Side-chain swaps in a nanobody against an Mss4-like protein

The nanobody covered a patch of strands and adjoining loops on an Mss4-like protein from the fungal order Sordariales, a surface where hydrophobic side chains lay among polar ones. None of these binders was made or assayed, so structures and outcomes alike are computed predictions.

Target sequence: MSAPYHGSCLCDGVRFTVSSGPMGITECYCGHCRKGSGGNSQIMAVFAGKDVTFESGQDRVATYTFTNTTSGKGKDKTFCKTCGAQLWTVPDAAKSSNLLLIRTSLLDEGLEMKPDNAIFTRTRPAWVPAIEGVENHEAAP

Starting nanobody: QVQLQESGGGLVQAGGSLRLSCAASGSGSDFYTMTWYRQAPGKQREWVATMFVYGFLSYASSVEGRFTLSRDNAKNTVYLQMNSLKPEDTAVYYCNLKNYGREYWGQGTQVTVSS

This is the structural model for those sequences.
């Protein structure tokens, strides 16, 4: 699986490409990711923001900044204003590095993107099995 | 091609401190996930701590509050500061670097904590 990667929102009004490979793929079970995805977790691939190019619909994206964090610093969620699909998240720690955590469900290639780690697994529902071969990290201490 | 060099191990008395280093070379990027593992004689390898590429730090419960990860970007080196060491921390410590689809291991450095 190689670059470029192709992403789009639910309504296809936002389209983008990524010209480099992901630096890692994380499954997150924290409350923000559950609410943001509407599922038990959110699977995100980490890319350099400089390698992401909007092909169309850049004017249709918006950012919600969640500031209810221990540090008080914002966590940005970028989404399509028309259909509501979340495109990517930028956590506080990634802002200075210009990294985007892109939801794999929005990538055409996402079906092949098995996570290599899971975080905040303390809040994984008891009835949800862990993915075989994936390193689990309970939470930030 | 990435090569990892661990250093900083040694013999220390209980309550003491050591700082392990994991230097990466051959990398064209500062953006890797680095993990420390350890293995004591006769035991399975145990996860110790991870510095994720996006800055998240994760520690095993047995070391939380005593061990601290940090990074020197100019040297492409990740450090594990180990304070308040206990005899059960005795092990060979390995650093591991992951980029999606690729994984690299160091050869390990011995840490021995005497009581």
């Amino acid at each position: 699986m190689s670059a470029p990667y192709h992403g789009s929102c639910l309504c296809d009004g936002v389209r983008f490409t990524v010209s480099s490979g992901p630096m890692g793929i994380t499954e997150c079970y924290c409350g923000h990711c559950r609410k943001g995805s509407g599922g038990n977790s959110q699977i995100m691939a980490v890319f350099a923001g400089k390698d992401v190019t909007f092909e169309s619909g850049q004017d249709r994206v918006a950012t919600y900044t969640f500031t209810n964090t221990t540090s008080g610093k914002g966590k940005d969620k970028t989404f399509c204003k028309t259909c509501g699909a979340q495109l990517w998240t930028v956590p506080d720690a990634a802002k200075s590095s210009n990294l985007l955590l892109i939801r794999t469900s929005l990538l055409d290639e996402g079906l092949e993107m098995k996570p290599d780690n899971a975080i905040f697994t303390r809040t994984r529902p008891a009835w949800v099995p862990a993915i075989e071969g994936v390193e689990n990290h309970e939470a930030a201490p | 091609q990435v090569q990892l060099q661990e250093s900083g191990g040694g013999l220390v008395q209980a309550g003491g401190s050591l700082r392990l280093s994991c230097a990466a070379s051959g990398s064209g990027s500062d953006f890797y996930t680095m993990t420390w593992y350890r293995q004591a004689p006769g035991k399975q390898r145990e996860w110790v701590a991870t510095m994720f590429v996006y800055g998240f730090l994760s520690y095993a419960s047995s070391v939380e509050g005593r061990f601290t990860l940090s990074r020197d970007n100019a040297k492409n080196t990740v450090y594990l500061q180990m304070n308040s060491l206990k005899p059960e921390d005795t092990a060979v410590y390995y650093c591991n670097l992951k980029n999606y689809g690729r994984e690299y291991w160091g050869q390990g450095t011995q840490v021995t904590v005497s009581s």

Residues are numbered sequentially along each chain, with no antibody scheme. At the start, the binder's second variable loop, CDR2, reached from target Met23 to the tail around Ala140. CDR1 and CDR3 met the region around target Met23, and framework residues touched target Glu135 and His137. Each variant was built on the incumbent, the best design so far, and compared with it.

Looking at Phe52Ser, the predicted binding verdict was strongly unfavorable. This CDR2 phenylalanine had rested against target Asn117, Ile119 and His137, and with serine the binder could no longer be placed reliably. A small polar side chain probably could not cover the surface spanned by the ring. The starting design stayed.

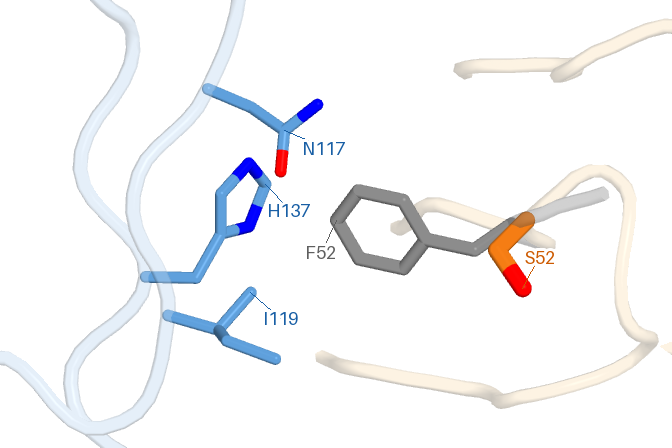
Phe52Ser overlaid on the incumbent's pose, with the old side chain gray, the new one orange, and target Asn117, Ile119 and His137 blue. Here and below, any dashes link polar atoms that lie close in one sampled model; some don't hold up in repeat predictions, and the text doesn't count them.

Swapping in Phe56His was predicted to leave the nanobody a weaker binder, and it was dropped. At this CDR2 position, histidine still lay against target Ile119 and Phe120 but no longer reached Ala140. Those partners are all hydrophobic, so the more polar ring was plausibly a poorer match.

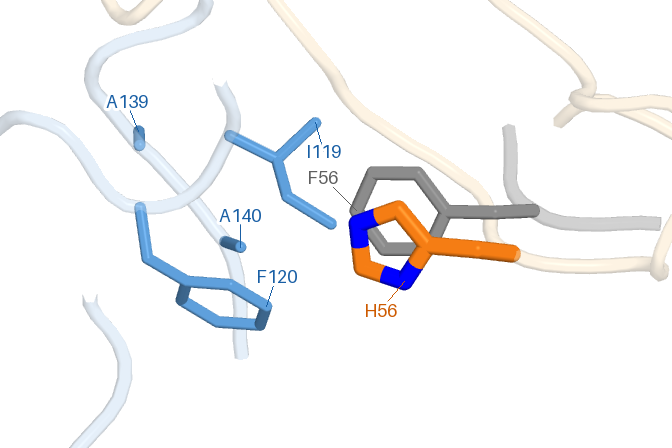
Phe56His beside target Ile119, Phe120, Ala139 and Ala140.

Phe52Tyr/Tyr54Leu/Phe56Leu, all in CDR2, brought predicted binding down against the incumbent. Tyr52 and framework Trp47 gained hydrogen bonds to target His137, while binder Ser58 lost its own. Leu54 gave up tyrosine's hydrogen bond to target Thr26 and sat against Ala94, Leu99 and Leu101, and Leu56 retained only target Ala140. Losing the aromatic rings may have outweighed the gains, and the swaps were discarded.

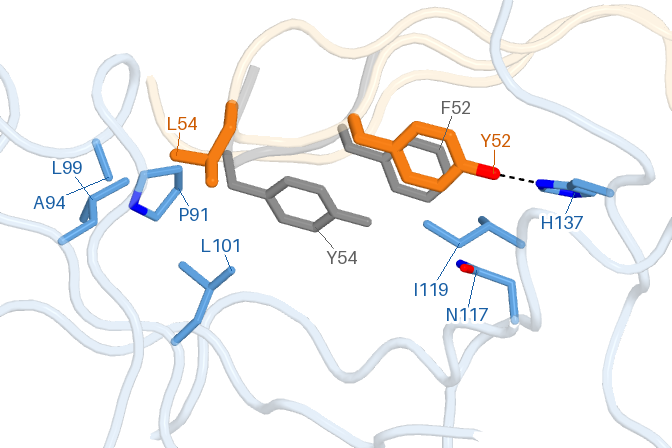
Tyr54Leu and Phe52Tyr among target Ala94, Leu99, Leu101, Asn117, Ile119 and His137.

For Tyr54Asn, the computed verdict was strongly unfavorable, so tyrosine remained. Its ring had covered target Val46 and Leu101 while it also hydrogen-bonded to Thr26. The variant had no dependable binding geometry. Asparagine can form hydrogen bonds too, but its short amide probably brought polarity to a place suited to a nonpolar ring.

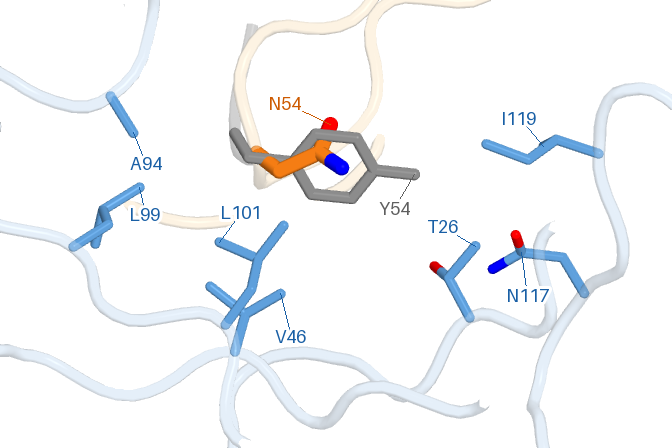
Tyr54Asn with target Thr26, Val46, Leu99 and Leu101.

Swapping in Phe52Tyr alone gave a stronger predicted binder, which became the incumbent. The ring still met target Ile119 and His137, and the residue now hydrogen-bonded to His137, a likely source of the gain. Binder Trp47 also bonded to that histidine and touched target Glu135, and binder Tyr100 reached target Met23. In exchange, binder Ser58 left target His137 and binder Phe56 left target Ile119. The result pointed to the leucines as the liability in the earlier triple swap.

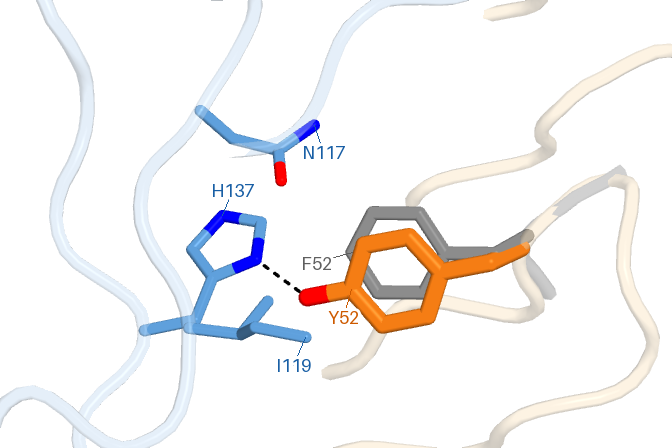
Phe52Tyr beside target Asn117, Ile119 and His137.

Leu57Phe/Ser58Val/Tyr100Leu sent predicted binding far below the incumbent, with no trustworthy model of the complex. In CDR2, Leu57 had only grazed target Pro141, while Ser58 had bonded to the backbone of target Ala139. In CDR3, Tyr100 had lain along target Gly21, Pro22 and Met23. Removing the serine hydroxyl or the tyrosine ring could have mattered, but the effects could not be separated.

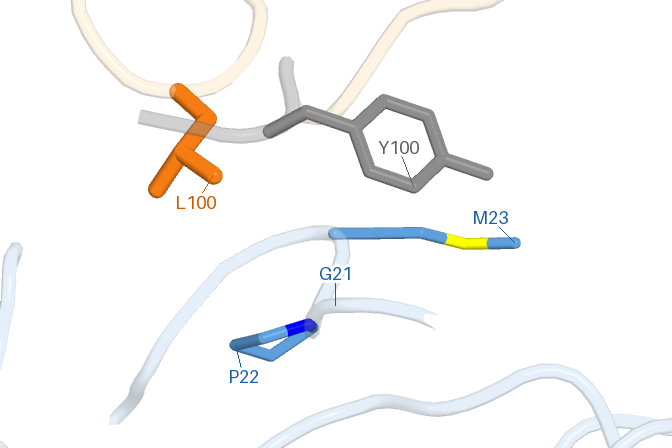
Tyr100Leu beside target Gly21, Pro22 and Met23.

Looking at Tyr54Asn again, now alongside Tyr52, the predicted verdict was once more strongly unfavorable. Tyr54 had still engaged target Thr26, Val46 and Leu101, and the asparagine variant again could not be positioned with confidence. The improvement nearby evidently did not compensate.

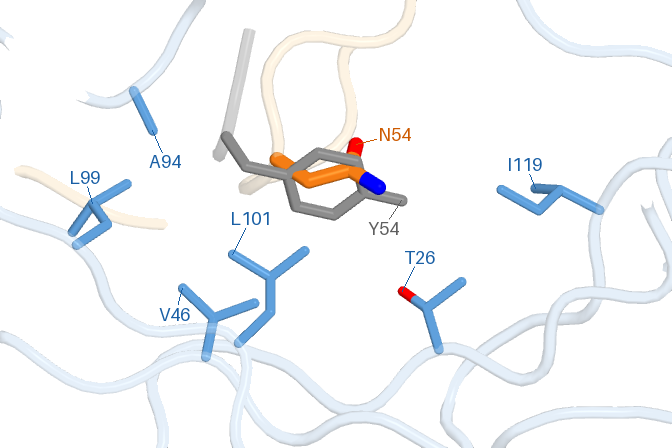
Tyr54Asn among target Thr26, Val46, Leu101 and Ile119.

Swapping in Tyr54Phe/Tyr100Arg was predicted to leave an about equally good binder, and the incumbent stayed. Phe54 preserved the packing against target Thr26, Val46 and Leu101 but lacked the hydrogen bond. Arg100 still touched target Met23 and bonded to the backbone of Gly21 instead of that of Met23, while binder Tyr52 picked up target Asn117. A loss at one site may have offset a gain at the other.

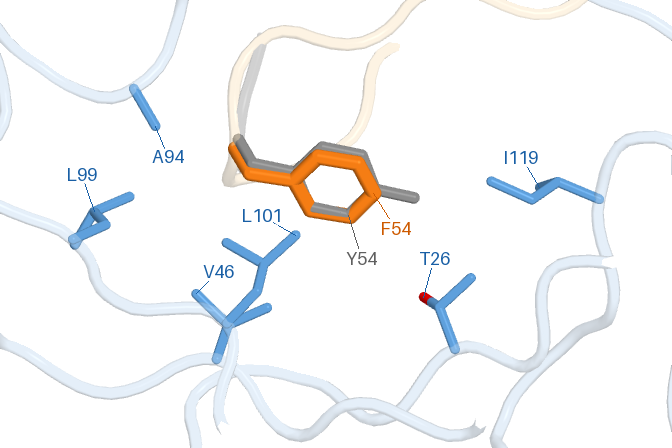
Tyr54Phe with target Thr26, Val46, Leu99 and Leu101.

Tyr54Phe/Tyr100Ser put predicted binding below the incumbent. Phe54 rested on target Val46 and Leu101, Ser100 scarcely reached target Pro22 and Met23, and binder Phe31 lost target Ser97. This variant differed from the previous one only at position 100, so arginine suited that site better than serine, probably because it was long enough to lie along the target.

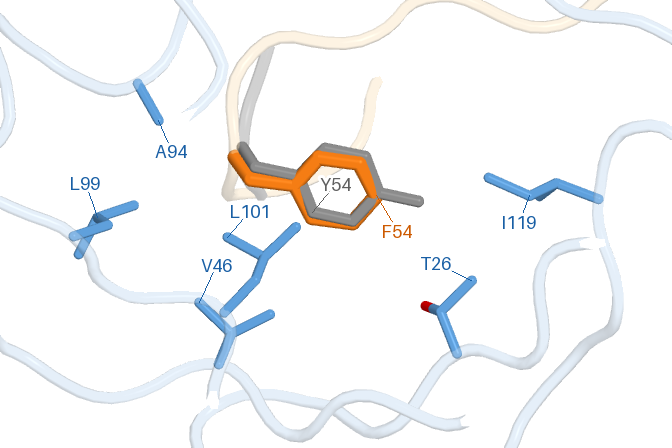
Tyr54Phe near target Thr26, Val46, Ala94 and Leu101.

For Phe56Gly/Lys98Tyr, the computed verdict was strongly unfavorable, and no reliable complex emerged. In the incumbent, Phe56 had touched target Pro141, and Lys98 in CDR3 had only brushed target Met23. Glycine may have loosened CDR2, or the bulky tyrosine may have fitted poorly, but those sparse contacts did not explain so large a drop.

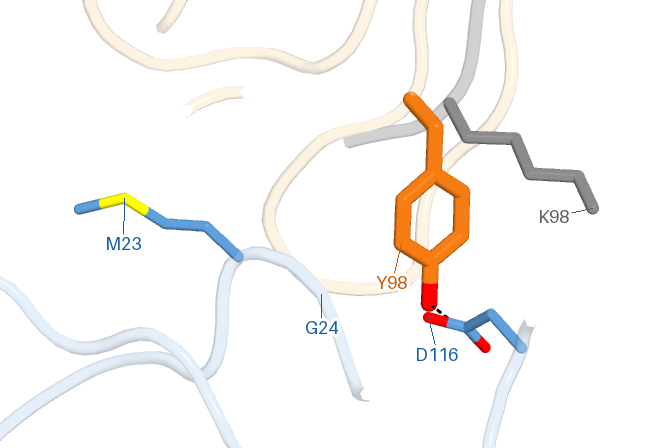
Lys98Tyr near target Met23, Gly24 and Asp116.

Swapping in Phe56Pro/Tyr100Arg made the nanobody a stronger predicted binder, and both swaps were carried forward. Pro56 sat against target Ile119 and Phe120, whereas the phenylalanine had been at Pro141. Arg100 kept the packing and main-chain hydrogen bond with target Met23 and added a bond to the Gly21 backbone. CDR1 contacts also shifted: Phe31 withdrew from target Met23, Ser97 and Leu99, while Tyr32 settled against target Met23 and Gly24 and bonded to the Ile25 backbone. Proline's compact, rigid, nonpolar ring may have suited both the loop and its hydrophobic partners, although neither swap was tested alone.

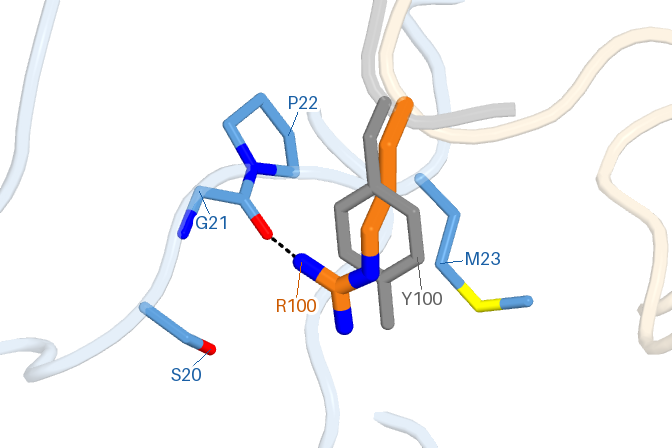
Tyr100Arg beside target Ser20, Gly21, Pro22 and Met23.

Asp30Trp/Tyr32Asp/Tyr52Thr drove predicted binding far down against the new incumbent and left the binder's placement uncertain. Asp30 in CDR1 had been marginal, but Tyr32 had covered target Met23, Gly24, Val46 and Asp116, with hydrogen bonds to Ile25 and Thr26. Tyr52 had covered target Asn117, Ile119 and His137. Removing both rings probably stripped away much of the interface, and the new aspartate may also have been repelled by target Asp116.

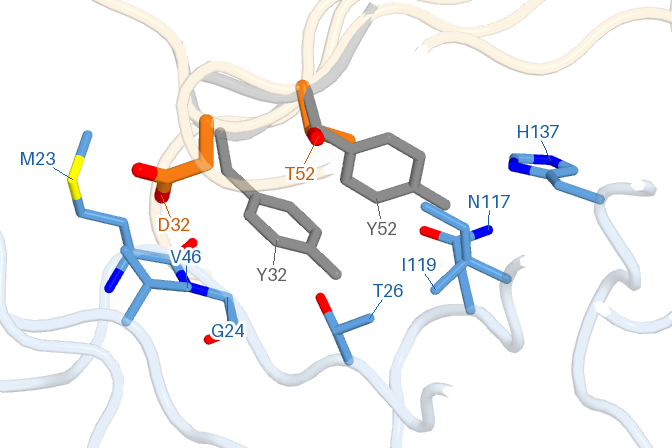
Tyr32Asp and Tyr52Thr overlaid on the incumbent's pose, with target Met23, Thr26, Val46, Asn117, Ile119 and His137.

Looking at Ser29Thr/Thr33Ser/Tyr52Phe, the predicted verdict was favorable, and this became the incumbent. Neither new CDR1 residue touched the target steadily. Phe52 lost the hydrogen bond to target His137 but kept the packing. Binder Tyr32 and Tyr54 now both bonded to target Asn117, and Tyr54 reached target Ile119. Meanwhile, Tyr32 gave up target Thr26 and Asp116, and framework Tyr37 lost its bond to target Glu135. Since tyrosine had earlier beaten phenylalanine at position 52, the preference may have depended on its neighbors, or the CDR1 swaps may have helped indirectly by adjusting the loops.

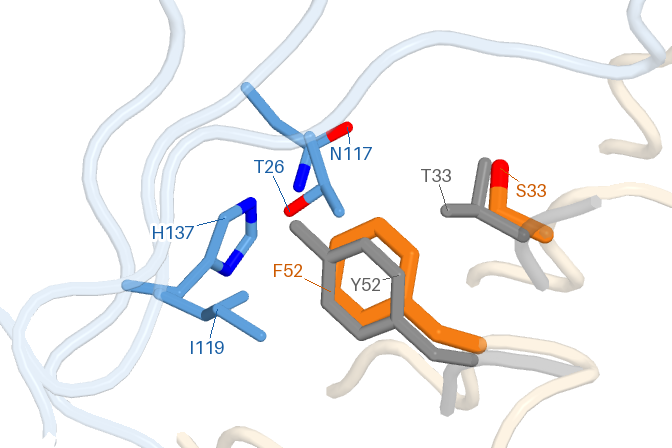
Tyr52Phe and Thr33Ser with target Thr26, Asn117, Ile119 and His137.

Swapping in Tyr54Phe/Asn99Arg was predicted to leave a much weaker binder, and neither swap was kept. Phe54 retained the ring contacts but could not hydrogen-bond to target Thr26 or Asn117. Position 99 in CDR3 only skimmed target Met23 before and after, yet its neighbor Arg100 stopped packing there. The missing hydroxyl, a disturbed CDR3, or both could have been responsible.

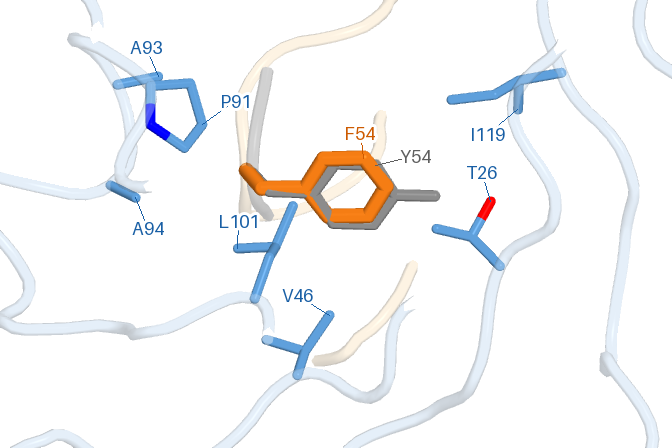
Tyr54Phe among target Thr26, Val46, Leu101 and Ile119.

Phe31Asn/Leu57Val/Arg100Asn took predicted binding far below the incumbent, without a credible bound arrangement. Phe31 had hardly touched target Met23, and Leu57 had formed a main-chain hydrogen bond with target Ala140. Arg100 had held target Gly21 and Met23. A shorter side chain at 100 probably lacked the reach, as serine had seemed to, though the branched valine might also have distorted CDR2.

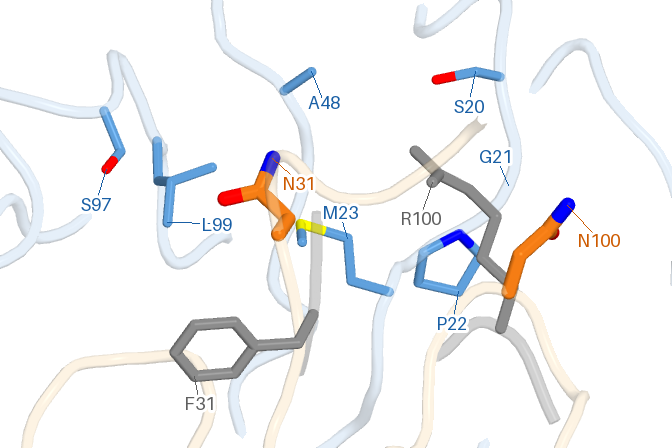
Arg100Asn and Phe31Asn overlaid on the incumbent's pose, with target Gly21, Pro22, Met23, Ser97 and Leu99.

For Tyr54Gly, the computed verdict was unfavorable, and the incumbent held. Glycine gave up the bonds to target Thr26 and Asn117 and the cover over Val46, Leu101 and Ile119, leaving only faint contact with Pro91, Ala93 and Ala94. Binder Val53 took up target Val46, and binder Tyr32 regained target Thr26. That compensation, and the absence of an amide to bury, may explain why the penalty was milder than with asparagine in earlier incumbents.

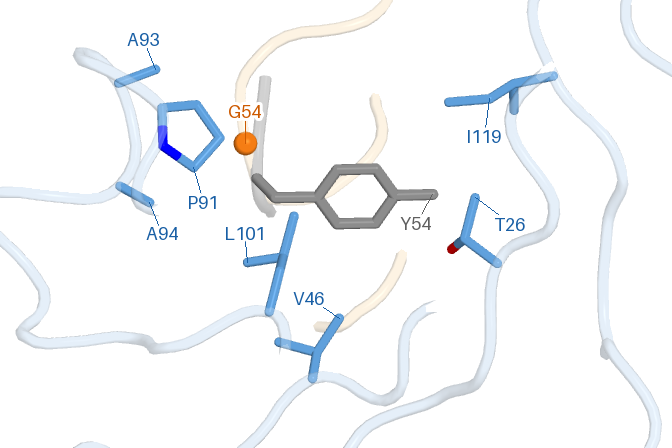
Tyr54Gly with target Thr26, Val46, Pro91, Ala93, Ala94 and Leu101.

Swapping in Tyr32Leu/Thr50Ala/Asn99Ser gave a much weaker predicted binder, which was set aside. Leu32 touched only target Gly24 and Asp116, without tyrosine's bonds to Ile25 and Asn117. Ala50 in CDR2 nearly lost target His137, and Ser99 remained peripheral. Binder Tyr54 also lost its bond to target Asn117, and binder Lys98 its salt bridge to target Glu135, although framework Tyr37 and Trp47 gained contact with that glutamate. The loss of Tyr32 was a plausible cause, but it was not isolated.

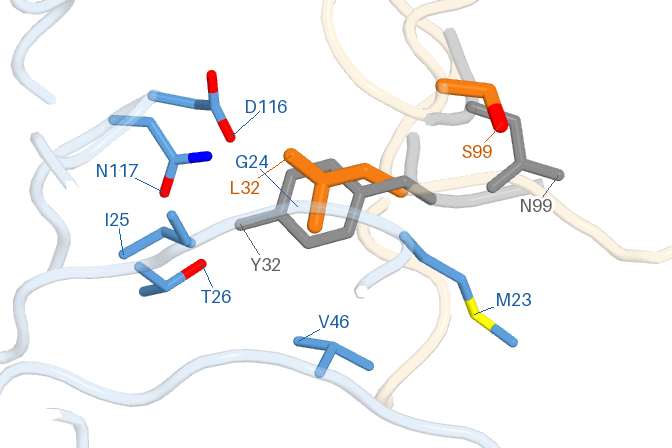
Tyr32Leu and Asn99Ser with target Met23, Gly24, Ile25, Asp116 and Asn117.

Val53Ser/Tyr54Phe/Ser58Glu, all in CDR2, lowered predicted binding relative to the incumbent. Ser53 made only light contact where valine had rested on target Leu99, and Phe54 again lacked the bonds to target Thr26 and Asn117. Glu58 kept serine's contacts and added bonds to the backbone of target Glu138 and Ala139, but binder Trp47 lost target His137 and binder Leu57 lost target Ala140. The new hydrogen bonds apparently did not repay these losses.

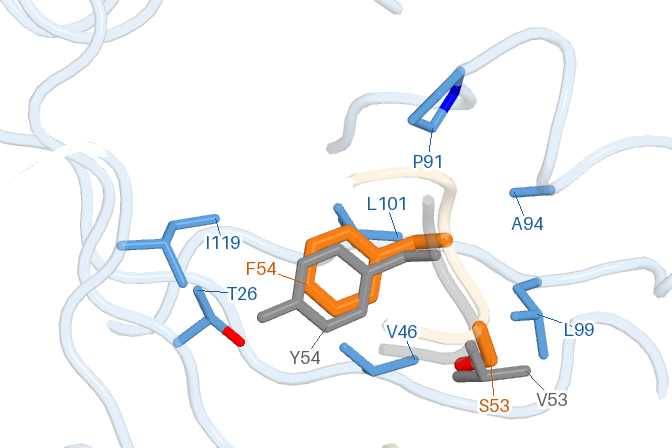
Tyr54Phe and Val53Ser with target Thr26, Val46, Leu99 and Leu101.

The best design overall therefore carried Ser29Thr/Thr33Ser/Phe56Pro/Tyr100Arg, with position 52 back at its original phenylalanine. It was predicted to bind far better than the starting nanobody, and its interface was modelled with confidence.

Final nanobody: QVQLQESGGGLVQAGGSLRLSCAASGSGTDFYSMTWYRQAPGKQREWVATMFVYGPLSYASSVEGRFTLSRDNAKNTVYLQMNSLKPEDTAVYYCNLKNRGREYWGQGTQVTVSS

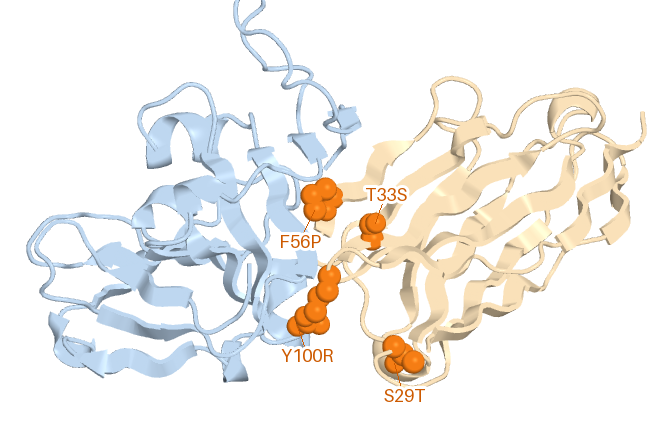
The whole final complex, with the target pale blue, the binder pale orange, and side chains that differ from the start as orange spheres.

For this target, the predictions favored an aromatic core at binder positions 32, 52 and 54. Tyrosine suited 32 and 54, where the rings together covered target Met23, Val46, Leu101 and Ile119 and the residues hydrogen-bonded to Ile25, Thr26 and Asn117. Position 52 accepted phenylalanine or tyrosine against target Ile119 and His137. Around that core, the favored binder had proline at 56 against target Phe120, valine at 53 against target Leu99, and a long side chain, arginine, at 100 along target Gly21 to Met23. Binder Trp47, Thr50 and Ser58 surrounded target His137, and binder Lys98 paired with target Glu135.

The predictions most directly disfavored serine at 52, asparagine or glycine at 54, and histidine at 56, each of which was tested alone. With less certainty, because the swaps came in groups, they also argued against replacing Tyr32, shortening the side chain at 100, or removing the hydroxyl from Tyr54 once that residue bridged target Thr26 and Asn117.